The target was the bacterial small ribosomal subunit protein bS16.

Target sequence: MVVLRMKRMGRIRRPFYRISAMDKRSPRDGRVIEALGWFDPITTDPEKTINLKAGRIHYWLSVGAQPSETVAALFKKNGIDPKPGPHHAELVDSDKPVSMESAAE

Starting antibody Fv, numbered sequentially along each chain: VH: EVQLQQSGAEVVRSGASVKLSCTASGFTSNNILMHWVKQRPEKGLEWIGWIWPGNLKIYVPKFQGKATMTADTSSNTAYLQLSSLTSEDTAVYYCNAEARQNGEDQLYWGQGTLVTVSA VL: DIVMTQSQKFMSTSVGDRVSITCKASQNIGSNLAWYQQKPGQSPKLMIYSASTRYTGVPDRFTGSGSGTDFTLTISNMQSEDLADYFCQQYYNEPFTFGAGTKLELK

Co-folded model of the target and the binder:
Amino acid sequence: MVVLRMKRMGRIRRPFYRISAMDKRSPRDGRVIEALGWFDPITTDPEKTINLKAGRIHYWLSVGAQPSETVAALFKKNGIDPKPGPHHAELVDSDKPVSMESAAE
Amino acid sequence: EVQLQQSGAEVVRSGASVKLSCTASGFTSNNILMHWVKQRPEKGLEWIGWIWPGNLKIYVPKFQGKATMTADTSSNTAYLQLSSLTSEDTAVYYCNAEARQNGEDQLYWGQGTLVTVSA
Amino acid sequence: DIVMTQSQKFMSTSVGDRVSITCKASQNIGSNLAWYQQKPGQSPKLMIYSASTRYTGVPDRFTGSGSGTDFTLTISNMQSEDLADYFCQQYYNEPFTFGAGTKLELK
């Protein structure tokens, strides 16, 4: 069974979260199956707060992967229905990450 | 300048609820990751979870149902509500914030709030 | 949950001594470990993060070492203002657990 979880990758005072598909039956740390994006809760650049690989997230949701409560809330805030189900299958080709590289100024 | 100001000490009866506050001032950004930590002398420090603006949050499982974190972004105030209080809830509760301030990543602690649960 | 063990609750020391405080994780946490100092009536203060990196303003006499499961905070040339409780914390996996603390006392 696959779960979609966040894991803190940043040091103290620099939080940074990676969002991943993981095998629930693996050890508590879980082996990462696929990186799905990241979340930077303290950046001052709104273009760099979140990056989600939408098509890959839709794929995992289409095959019944279960997001954690926090990941589900993050998906919902970013226009991704967090409910697993086959309705995601038609969206797997919408693999556009949020742009991180154009900081005008 | 930058402050996390926590609400005053509370003496509350067993079975009641209490709502603690932590107000952030002097921060240049609303993107503050606010943690809550419980400290009892004999049990040490326990991390409760964090809340981020827009009500994104993580709880440690043992605190789900006991603790409810909320935030008011208009006042930069985070809240910790503790329900069904018992003697095990008597502790000092700290907020601490991770935030980018003046171009640097910083960690700030509130002064702590003592909660005393009486019979 | 990852258990953080500080085997000594109290350590007796004198000004000028070299003191070593240990912290052991119940599983490999890499270098995802912080050390805090706490004095009576005060909130914790971050001293060391990433196992060995001193936080801004922390004197050179504080040195963190170790990785994996075994970590040490060393205070060389101990000063009277260093008398405090010292806690380790892992931030590898939630919940971000703390050690029970080691209190430095004068001999």

All structures and effects described here are computational predictions, and none has been tested experimentally.

The first variant changed heavy glutamate 98 to tyrosine and heavy aspartate 105 to tryptophan, and was predicted to impair binding severely. In CDR-H3, Glu98 had formed a salt bridge with target Arg8 and Asp105 another with target Arg14, while both hydrogen-bonded to the backbone of target Arg13. The variant could not be placed reliably on the target, probably because bulky aromatics cannot replace carboxylates among these arginines.

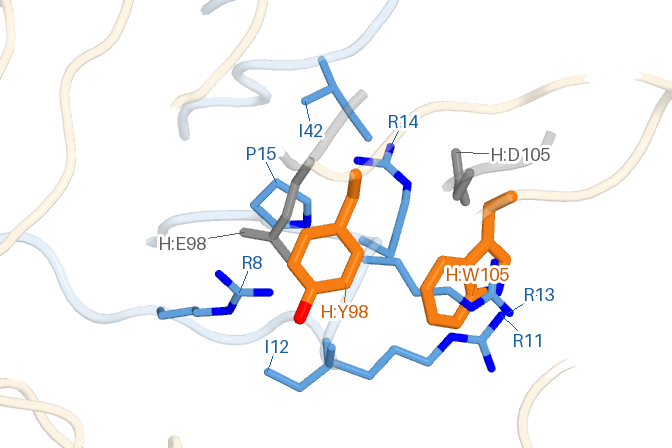
Heavy Glu98 to tyrosine and Asp105 to tryptophan, overlaid on the earlier pose near target Arg8, Arg13 and Arg14, with old side chains gray, new ones orange and target residues blue. Here and below, any dashes link polar atoms that lie close in one sampled model; a bond that most other predictions lack is treated as absent in the text.

Changing heavy leucine 56 to histidine and light tyrosine 91 to phenylalanine was also predicted to impair binding greatly. Leu56, in CDR-H2, had nestled among target Phe39, Thr70, Ala73 and Leu74, and Tyr91, in CDR-L3, lay against target Arg11 and Ile12. No dependable binding mode emerged. A polar ring seems ill suited to the leucine's largely hydrophobic site, although either substitution could have contributed.

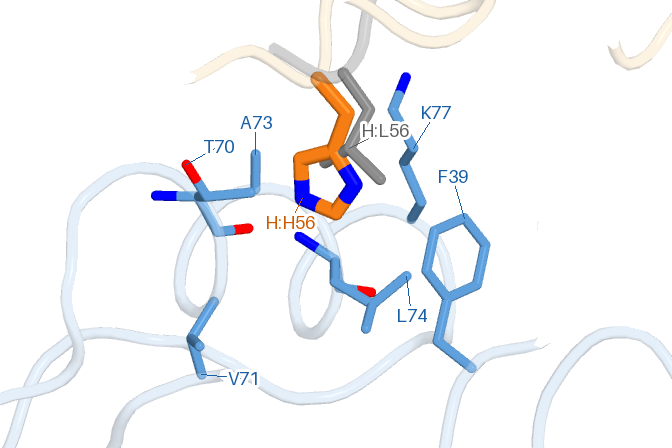
Heavy Leu56 to histidine, overlaid on the earlier pose near target Phe39, Thr70, Ala73 and Leu74.

The next variant combined heavy asparagine 31 to serine with heavy leucine 56 to phenylalanine. Binding was predicted to be sharply impaired. Asn31, in CDR-H1, had touched target Ile42 and hydrogen-bonded to the backbone of target Thr43. The new arrangement was uncertain, but serine may have been too short for that role, and phenylalanine too large for the leucine's site.

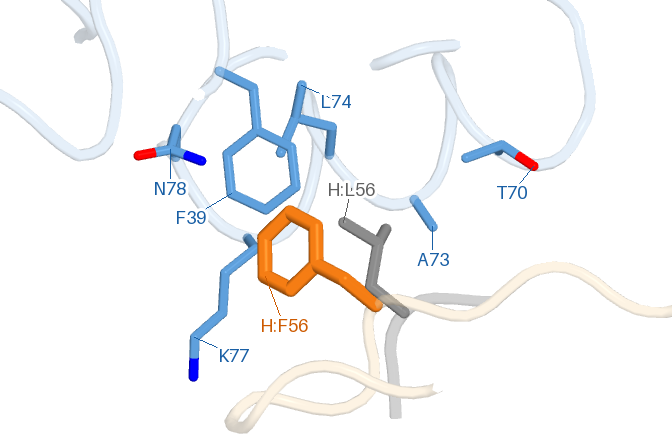
Heavy Leu56 to phenylalanine, with target Phe39, Thr70, Ala73 and Leu74.

Heavy leucine 56 to phenylalanine, now paired with light glutamate 94 to aspartate, was again predicted to impair binding severely. Glu94, in CDR-L3, had hydrogen-bonded to target Tyr17, which a shorter acid might not reach, though the model settled on no clear complex. Ring replacements for Leu56 had now fared badly alongside different partners, suggesting that this site needed leucine's shape as well as its hydrophobicity.

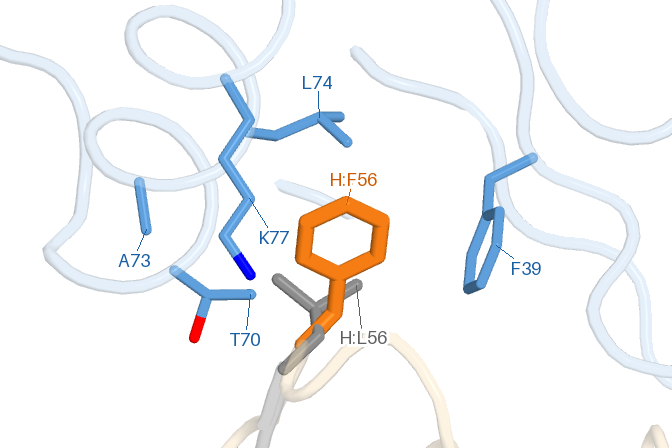
Heavy Leu56 to phenylalanine, beside target Phe39, Ala73, Leu74 and Lys77.

For heavy histidine 35 to glutamate with heavy alanine 99 to proline, the prediction was strongly impaired binding. His35 had only grazed target Arg8, and Ala99 target Ile42, so their contacts explained little, and the variant's position was unresolved. Proline may have distorted CDR-H3 next to Glu98, or the new charge may have been unfavorably buried.

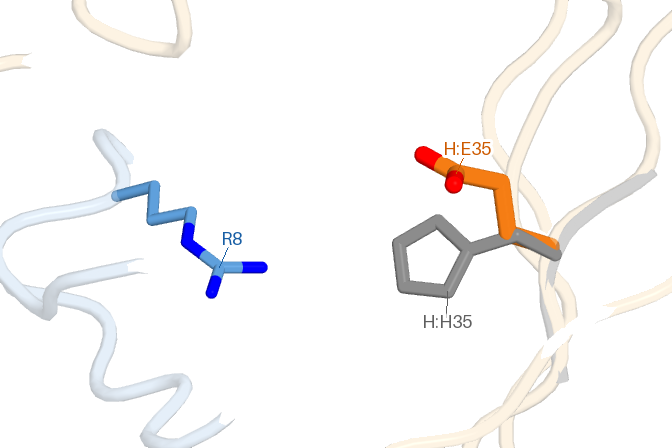
Heavy His35 to glutamate, overlaid on the earlier pose near target Arg8.

A variant carrying heavy glycine 54 to aspartate and heavy arginine 100 to serine was predicted to impair binding greatly. The backbone of Gly54 had hydrogen-bonded to target Lys77, and Arg100 had rested against target Thr44. Although an acid near a lysine looks attractive, no trustworthy pose resulted. The CDR-H2 turn may have depended on glycine's flexibility, and serine may have fallen short of the threonine.

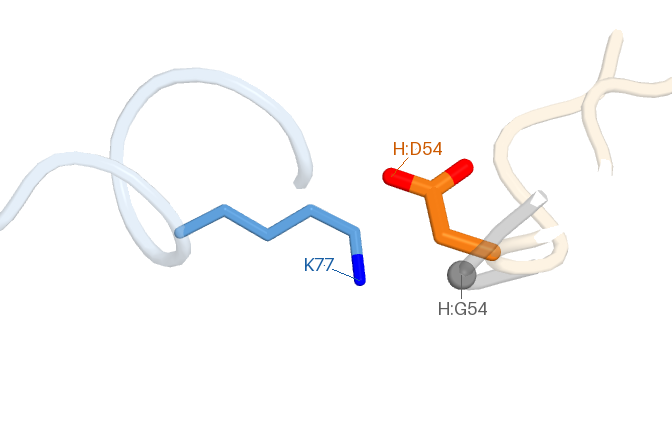
Heavy Gly54 to aspartate, overlaid on the earlier pose near target Lys77.

Heavy tryptophan 52 to serine, together with light tyrosine 92 to histidine, was predicted to impair binding. In CDR-H2, Trp52 had covered target Phe39, Pro41 and Thr49 and hydrogen-bonded to the Pro41 backbone. Serine scarcely reached this surface, though neighboring heavy Pro53 now met Pro41, and heavy Arg100 lost target Thr44. In CDR-L3, His92 kept its backbone hydrogen bond to target Lys7 and added a hydrogen bond to target Asp29. Losing the broad indole ring was the likelier cost.

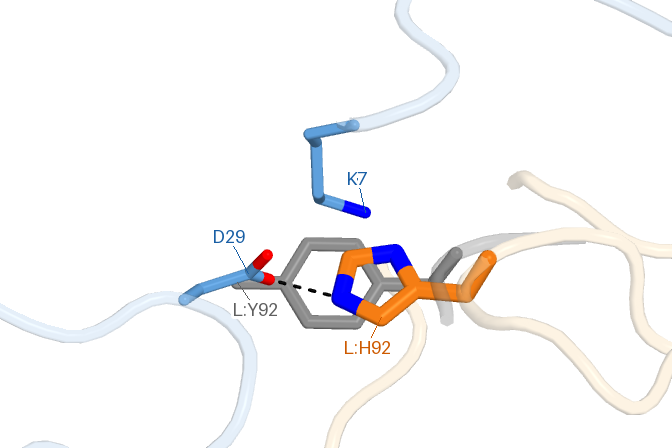
Light Tyr92 to histidine, with target Lys7 and Asp29.

Heavy lysine 57 to arginine and light tyrosine 91 to phenylalanine were predicted to leave binding essentially unchanged. Position 57 hydrogen-bonded to target Thr70 through its backbone, which arginine did equally well. Phe91 stayed against target Ile12 and exchanged target Arg11 for Arg8. The tyrosine hydroxyl thus appeared dispensable, pointing to heavy His56 as the trouble in the earlier pairing. The starting sequence remained the working design.

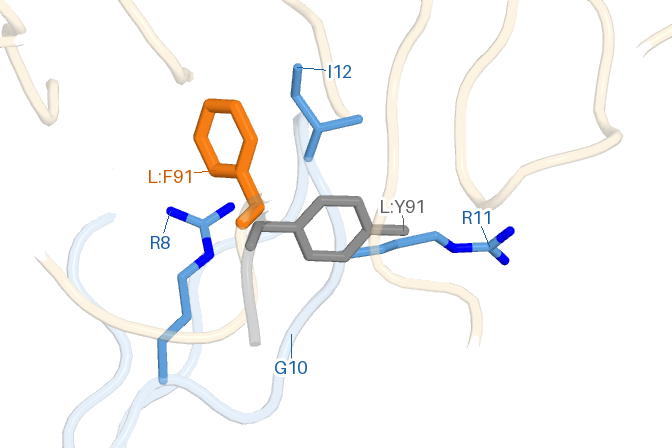
Light Tyr91 to phenylalanine, with target Arg8, Arg11 and Ile12.

Changing heavy glutamine 106 to glycine and light tyrosine 92 to glutamate was predicted to improve binding. Position 106 only brushed target Arg13, before and after. Glu92 gave up the tyrosine's contacts with target Lys7 and Asp29 and lay loosely near target Lys7 and Arg8. The contacts offered no clear explanation, though added negative charge near a basic surface or a more flexible CDR-H3 might have helped. Both substitutions entered the working design.

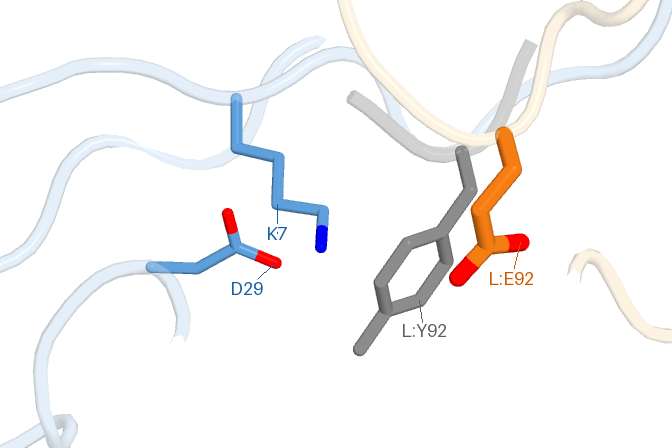
Light Tyr92 to glutamate, with target Lys7 and Asp29.

Against this new working design, heavy glutamate 98 to leucine with light glutamate 92 to aspartate was predicted to impair binding. Leu98 still touched target Pro15 but lost the salt bridge to target Arg8 and the hydrogen bond to the target Arg13 backbone. Asp92 made no lasting contact, and light Tyr49 lost its contact with target Arg11 and its hydrogen bond to Arg13. As with the earlier tyrosine, the result suggested that position 98 needed its carboxylate.

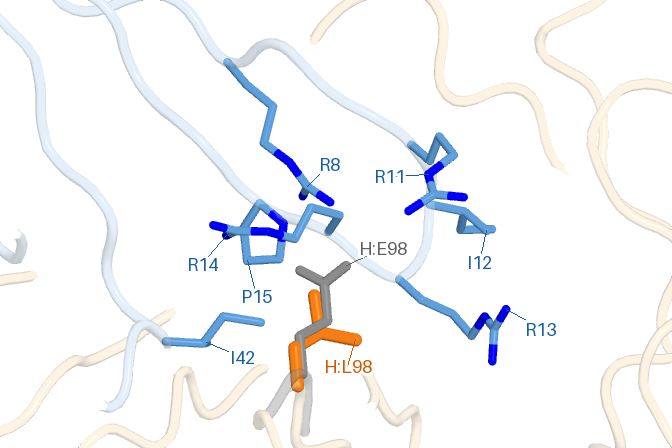
Heavy Glu98 to leucine, with target Arg8, Arg13 and Pro15.

Impaired binding was also predicted for heavy glycine 54 to asparagine with light tyrosine 91 to tryptophan. Asn54 leaned against target Lys77 and made a backbone hydrogen bond to it, which Gly54 lacked in this working design. Trp91 shifted from target Arg11 to Arg8, as phenylalanine had done harmlessly, and light Tyr49 lost Arg11. These contacts did not readily explain the decline. Strain from replacing glycine, or crowding by the larger ring, was possible.

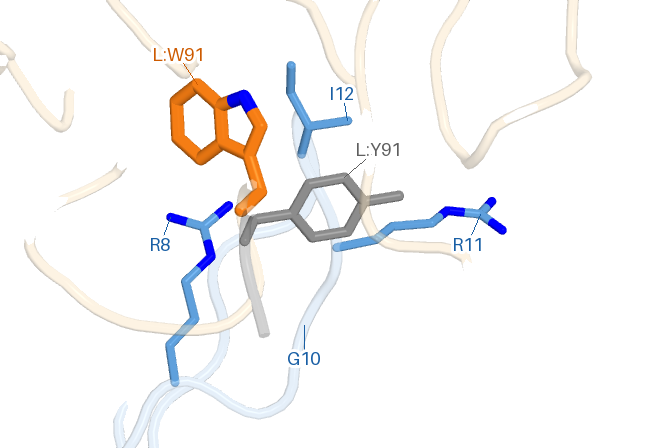
Light Tyr91 to tryptophan, with target Arg8, Arg11 and Ile12.

Heavy leucine 33 to aspartate plus heavy alanine 99 to proline was predicted to impair binding severely. Leu33, in CDR-H1, had sat against target Pro15 and Pro41, whose nonpolar rings offer little to a carboxylate. The variant had no well-defined pose. Since proline 99 had appeared in another such result, either substitution could have been responsible.

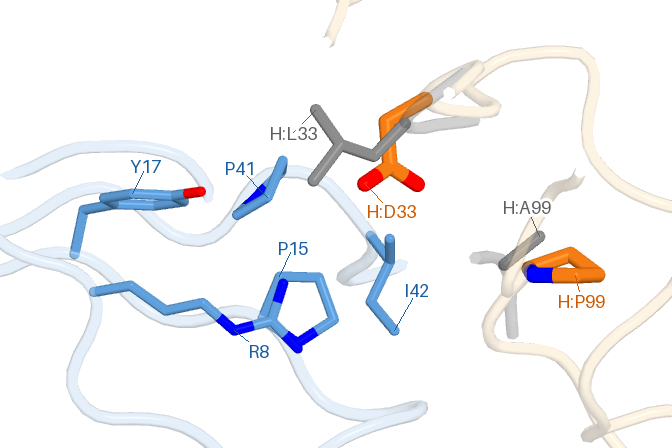
Heavy Leu33 to aspartate and Ala99 to proline, overlaid on the earlier pose near target Pro15, Pro41 and Ile42.

In CDR-L2, light serine 50 to glycine and light tyrosine 55 to aspartate were together predicted to improve binding. Position 50 remained in marginal contact with target Arg11. Where Tyr55 had simply lain against target Arg13, Asp55 formed a salt bridge with it. This charge pairing was the most plausible source of the gain, although it was not tested separately. Both substitutions were carried forward.

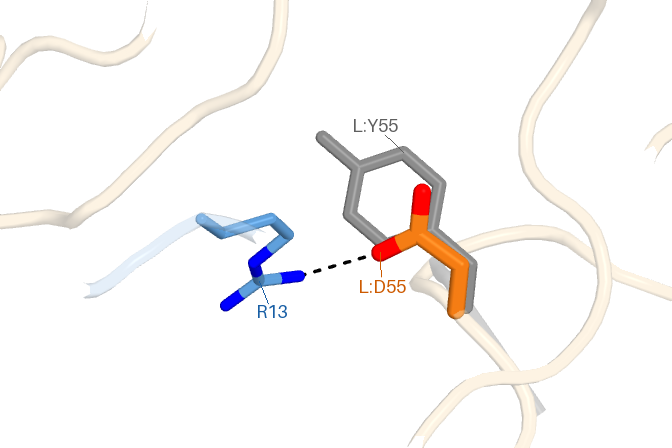
Light Tyr55 to aspartate, with target Arg13.

With heavy leucine 33 to tyrosine and heavy glycine 106 to tyrosine, binding was predicted to be greatly impaired. Tyr33 kept target Pro15 and Pro41 and gained a hydrogen bond to target Tyr17. However, heavy Trp50 lost its own hydrogen bond and packing with Tyr17, and heavy Leu56 lost target Thr70. Tyr106 hardly touched the target. The larger residue at 33 seemed to displace a neighbor, showing how a new contact can cost established ones.

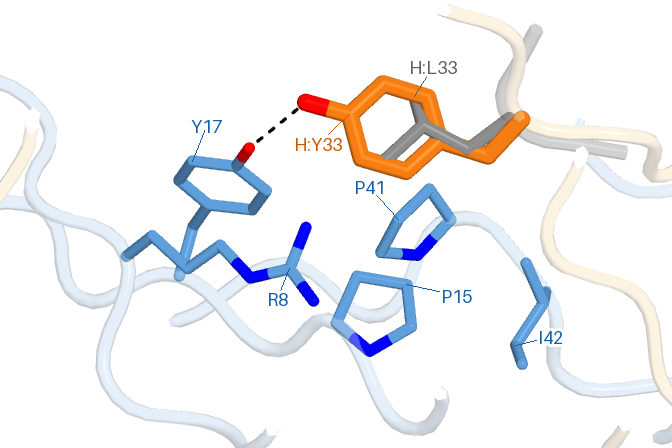
Heavy Leu33 to tyrosine, with target Pro15, Tyr17 and Pro41.

Changing heavy tryptophan 52 to isoleucine and heavy proline 53 to glutamate was predicted to impair binding. Glu53 made a salt bridge with target Lys77, where proline had no consistent contact. Ile52, however, retained only its packing against target Pro41, while heavy Leu33 lost Pro41 and heavy Gly54 lost its backbone hydrogen bond to Lys77. As with serine, a smaller residue at 52 apparently left too much surface uncovered, and removing proline may also have loosened the loop.

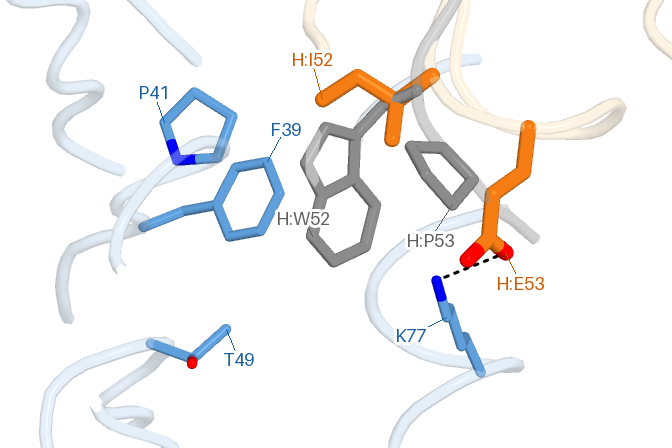
Heavy Trp52 to isoleucine and Pro53 to glutamate, with target Phe39, Pro41, Thr49 and Lys77.

Heavy asparagine 55 to isoleucine with light tyrosine 49 to asparagine was predicted to improve binding. Asn49, a framework residue, kept the tyrosine's contact with target Arg11, released target Arg13 and hydrogen-bonded to the backbone of target Ile12. Ile55 only skimmed target Lys77, but nearby heavy Trp50 gained target Phe39, and heavy Leu56 and Ile58 reached target Met6. Heavy Trp52 and Lys57 lost their hydrogen bonds to the target. The new polar contact and closer hydrophobic packing may both have helped, and both substitutions joined the working design.

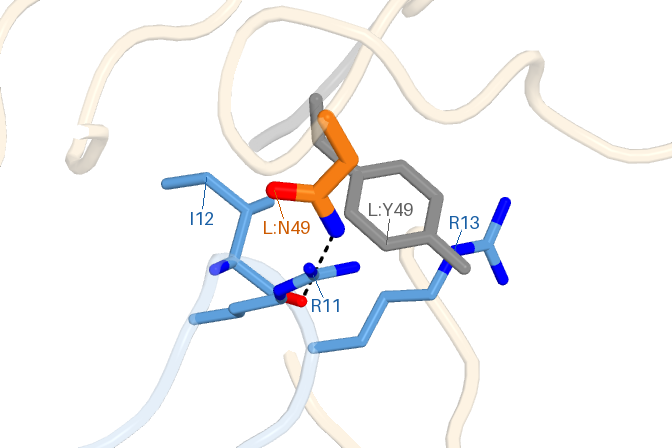
Light Tyr49 to asparagine, with target Arg11, Ile12 and Arg13.

Light glycine 50 to aspartate with light glutamate 94 to leucine was predicted to impair binding severely. Asp50 formed no salt bridge with nearby target Arg11. Leu94 lost the hydrogen bond to target Tyr17 and only grazed target Met6. Despite some gains elsewhere, heavy Trp50 lost target Met6 and Phe39, and heavy Gly54 its hydrogen bond to target Lys77. Glu94 may therefore have helped hold the neighboring heavy-chain contacts in place.

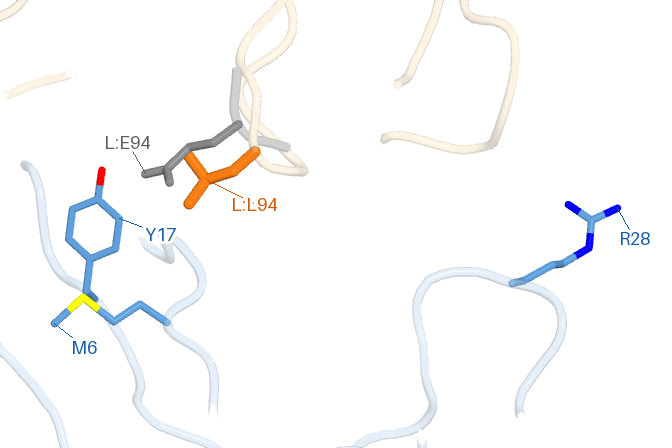
Light Glu94 to leucine, with target Met6 and Tyr17.

The best design overall was thus the working design with heavy Ile55 and Gly106 and light Asn49, Gly50, Asp55 and Glu92. It was predicted to improve binding greatly over the start, with a confidently modelled interface in which light Glu92 now formed a salt bridge with target Lys7.

Final sequence: VH: EVQLQQSGAEVVRSGASVKLSCTASGFTSNNILMHWVKQRPEKGLEWIGWIWPGILKIYVPKFQGKATMTADTSSNTAYLQLSSLTSEDTAVYYCNAEARQNGEDGLYWGQGTLVTVSA VL: DIVMTQSQKFMSTSVGDRVSITCKASQNIGSNLAWYQQKPGQSPKLMINGASTRDTGVPDRFTGSGSGTDFTLTISNMQSEDLADYFCQQYENEPFTFGAGTKLELK

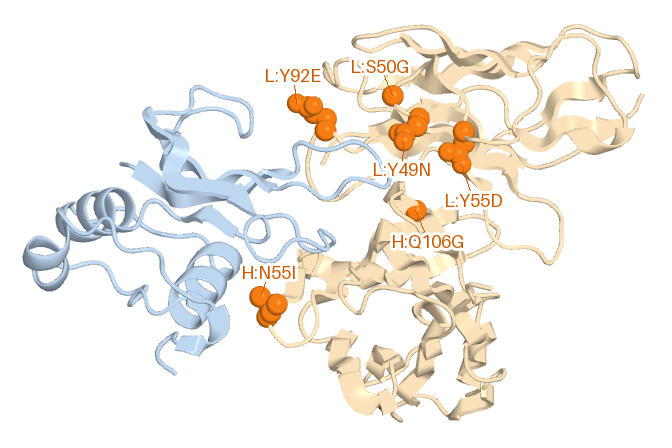
The whole final complex, with the target pale blue, the binder pale orange and side chains that differ from the start shown as orange spheres.

The predictions favored a binder that met the target's basic stretch with well-placed acids: heavy Glu98 for Arg8, heavy Asp105 for Arg14, light Asp55 for Arg13 and light Glu92 for Lys7. Alongside them, light Asn49 offered an amide to the target Ile12 backbone, and light 91 accepted tyrosine or phenylalanine.

On the target's hydrophobic surface, the predictions favored a close fit. Heavy Trp50 and Trp52 supplied broad rings over target Met6, Tyr17, Phe39 and Pro41, while heavy Leu33 lay against the target prolines and heavy Leu56 among target Phe39, Ala73 and Leu74. Heavy Gly54 and light Glu94, hydrogen-bonded to target Lys77 and Tyr17 respectively, were best retained.

Because substitutions came in pairs, the warnings were inferences too. The predictions disfavored removing the CDR-H3 acids, shrinking heavy Trp52, putting a ring at heavy 56, adding charge or bulk at heavy 33, and placing proline at heavy 99. Nor was an acid near a basic residue sufficient in itself, since the favored designs added charge while preserving the surrounding packing.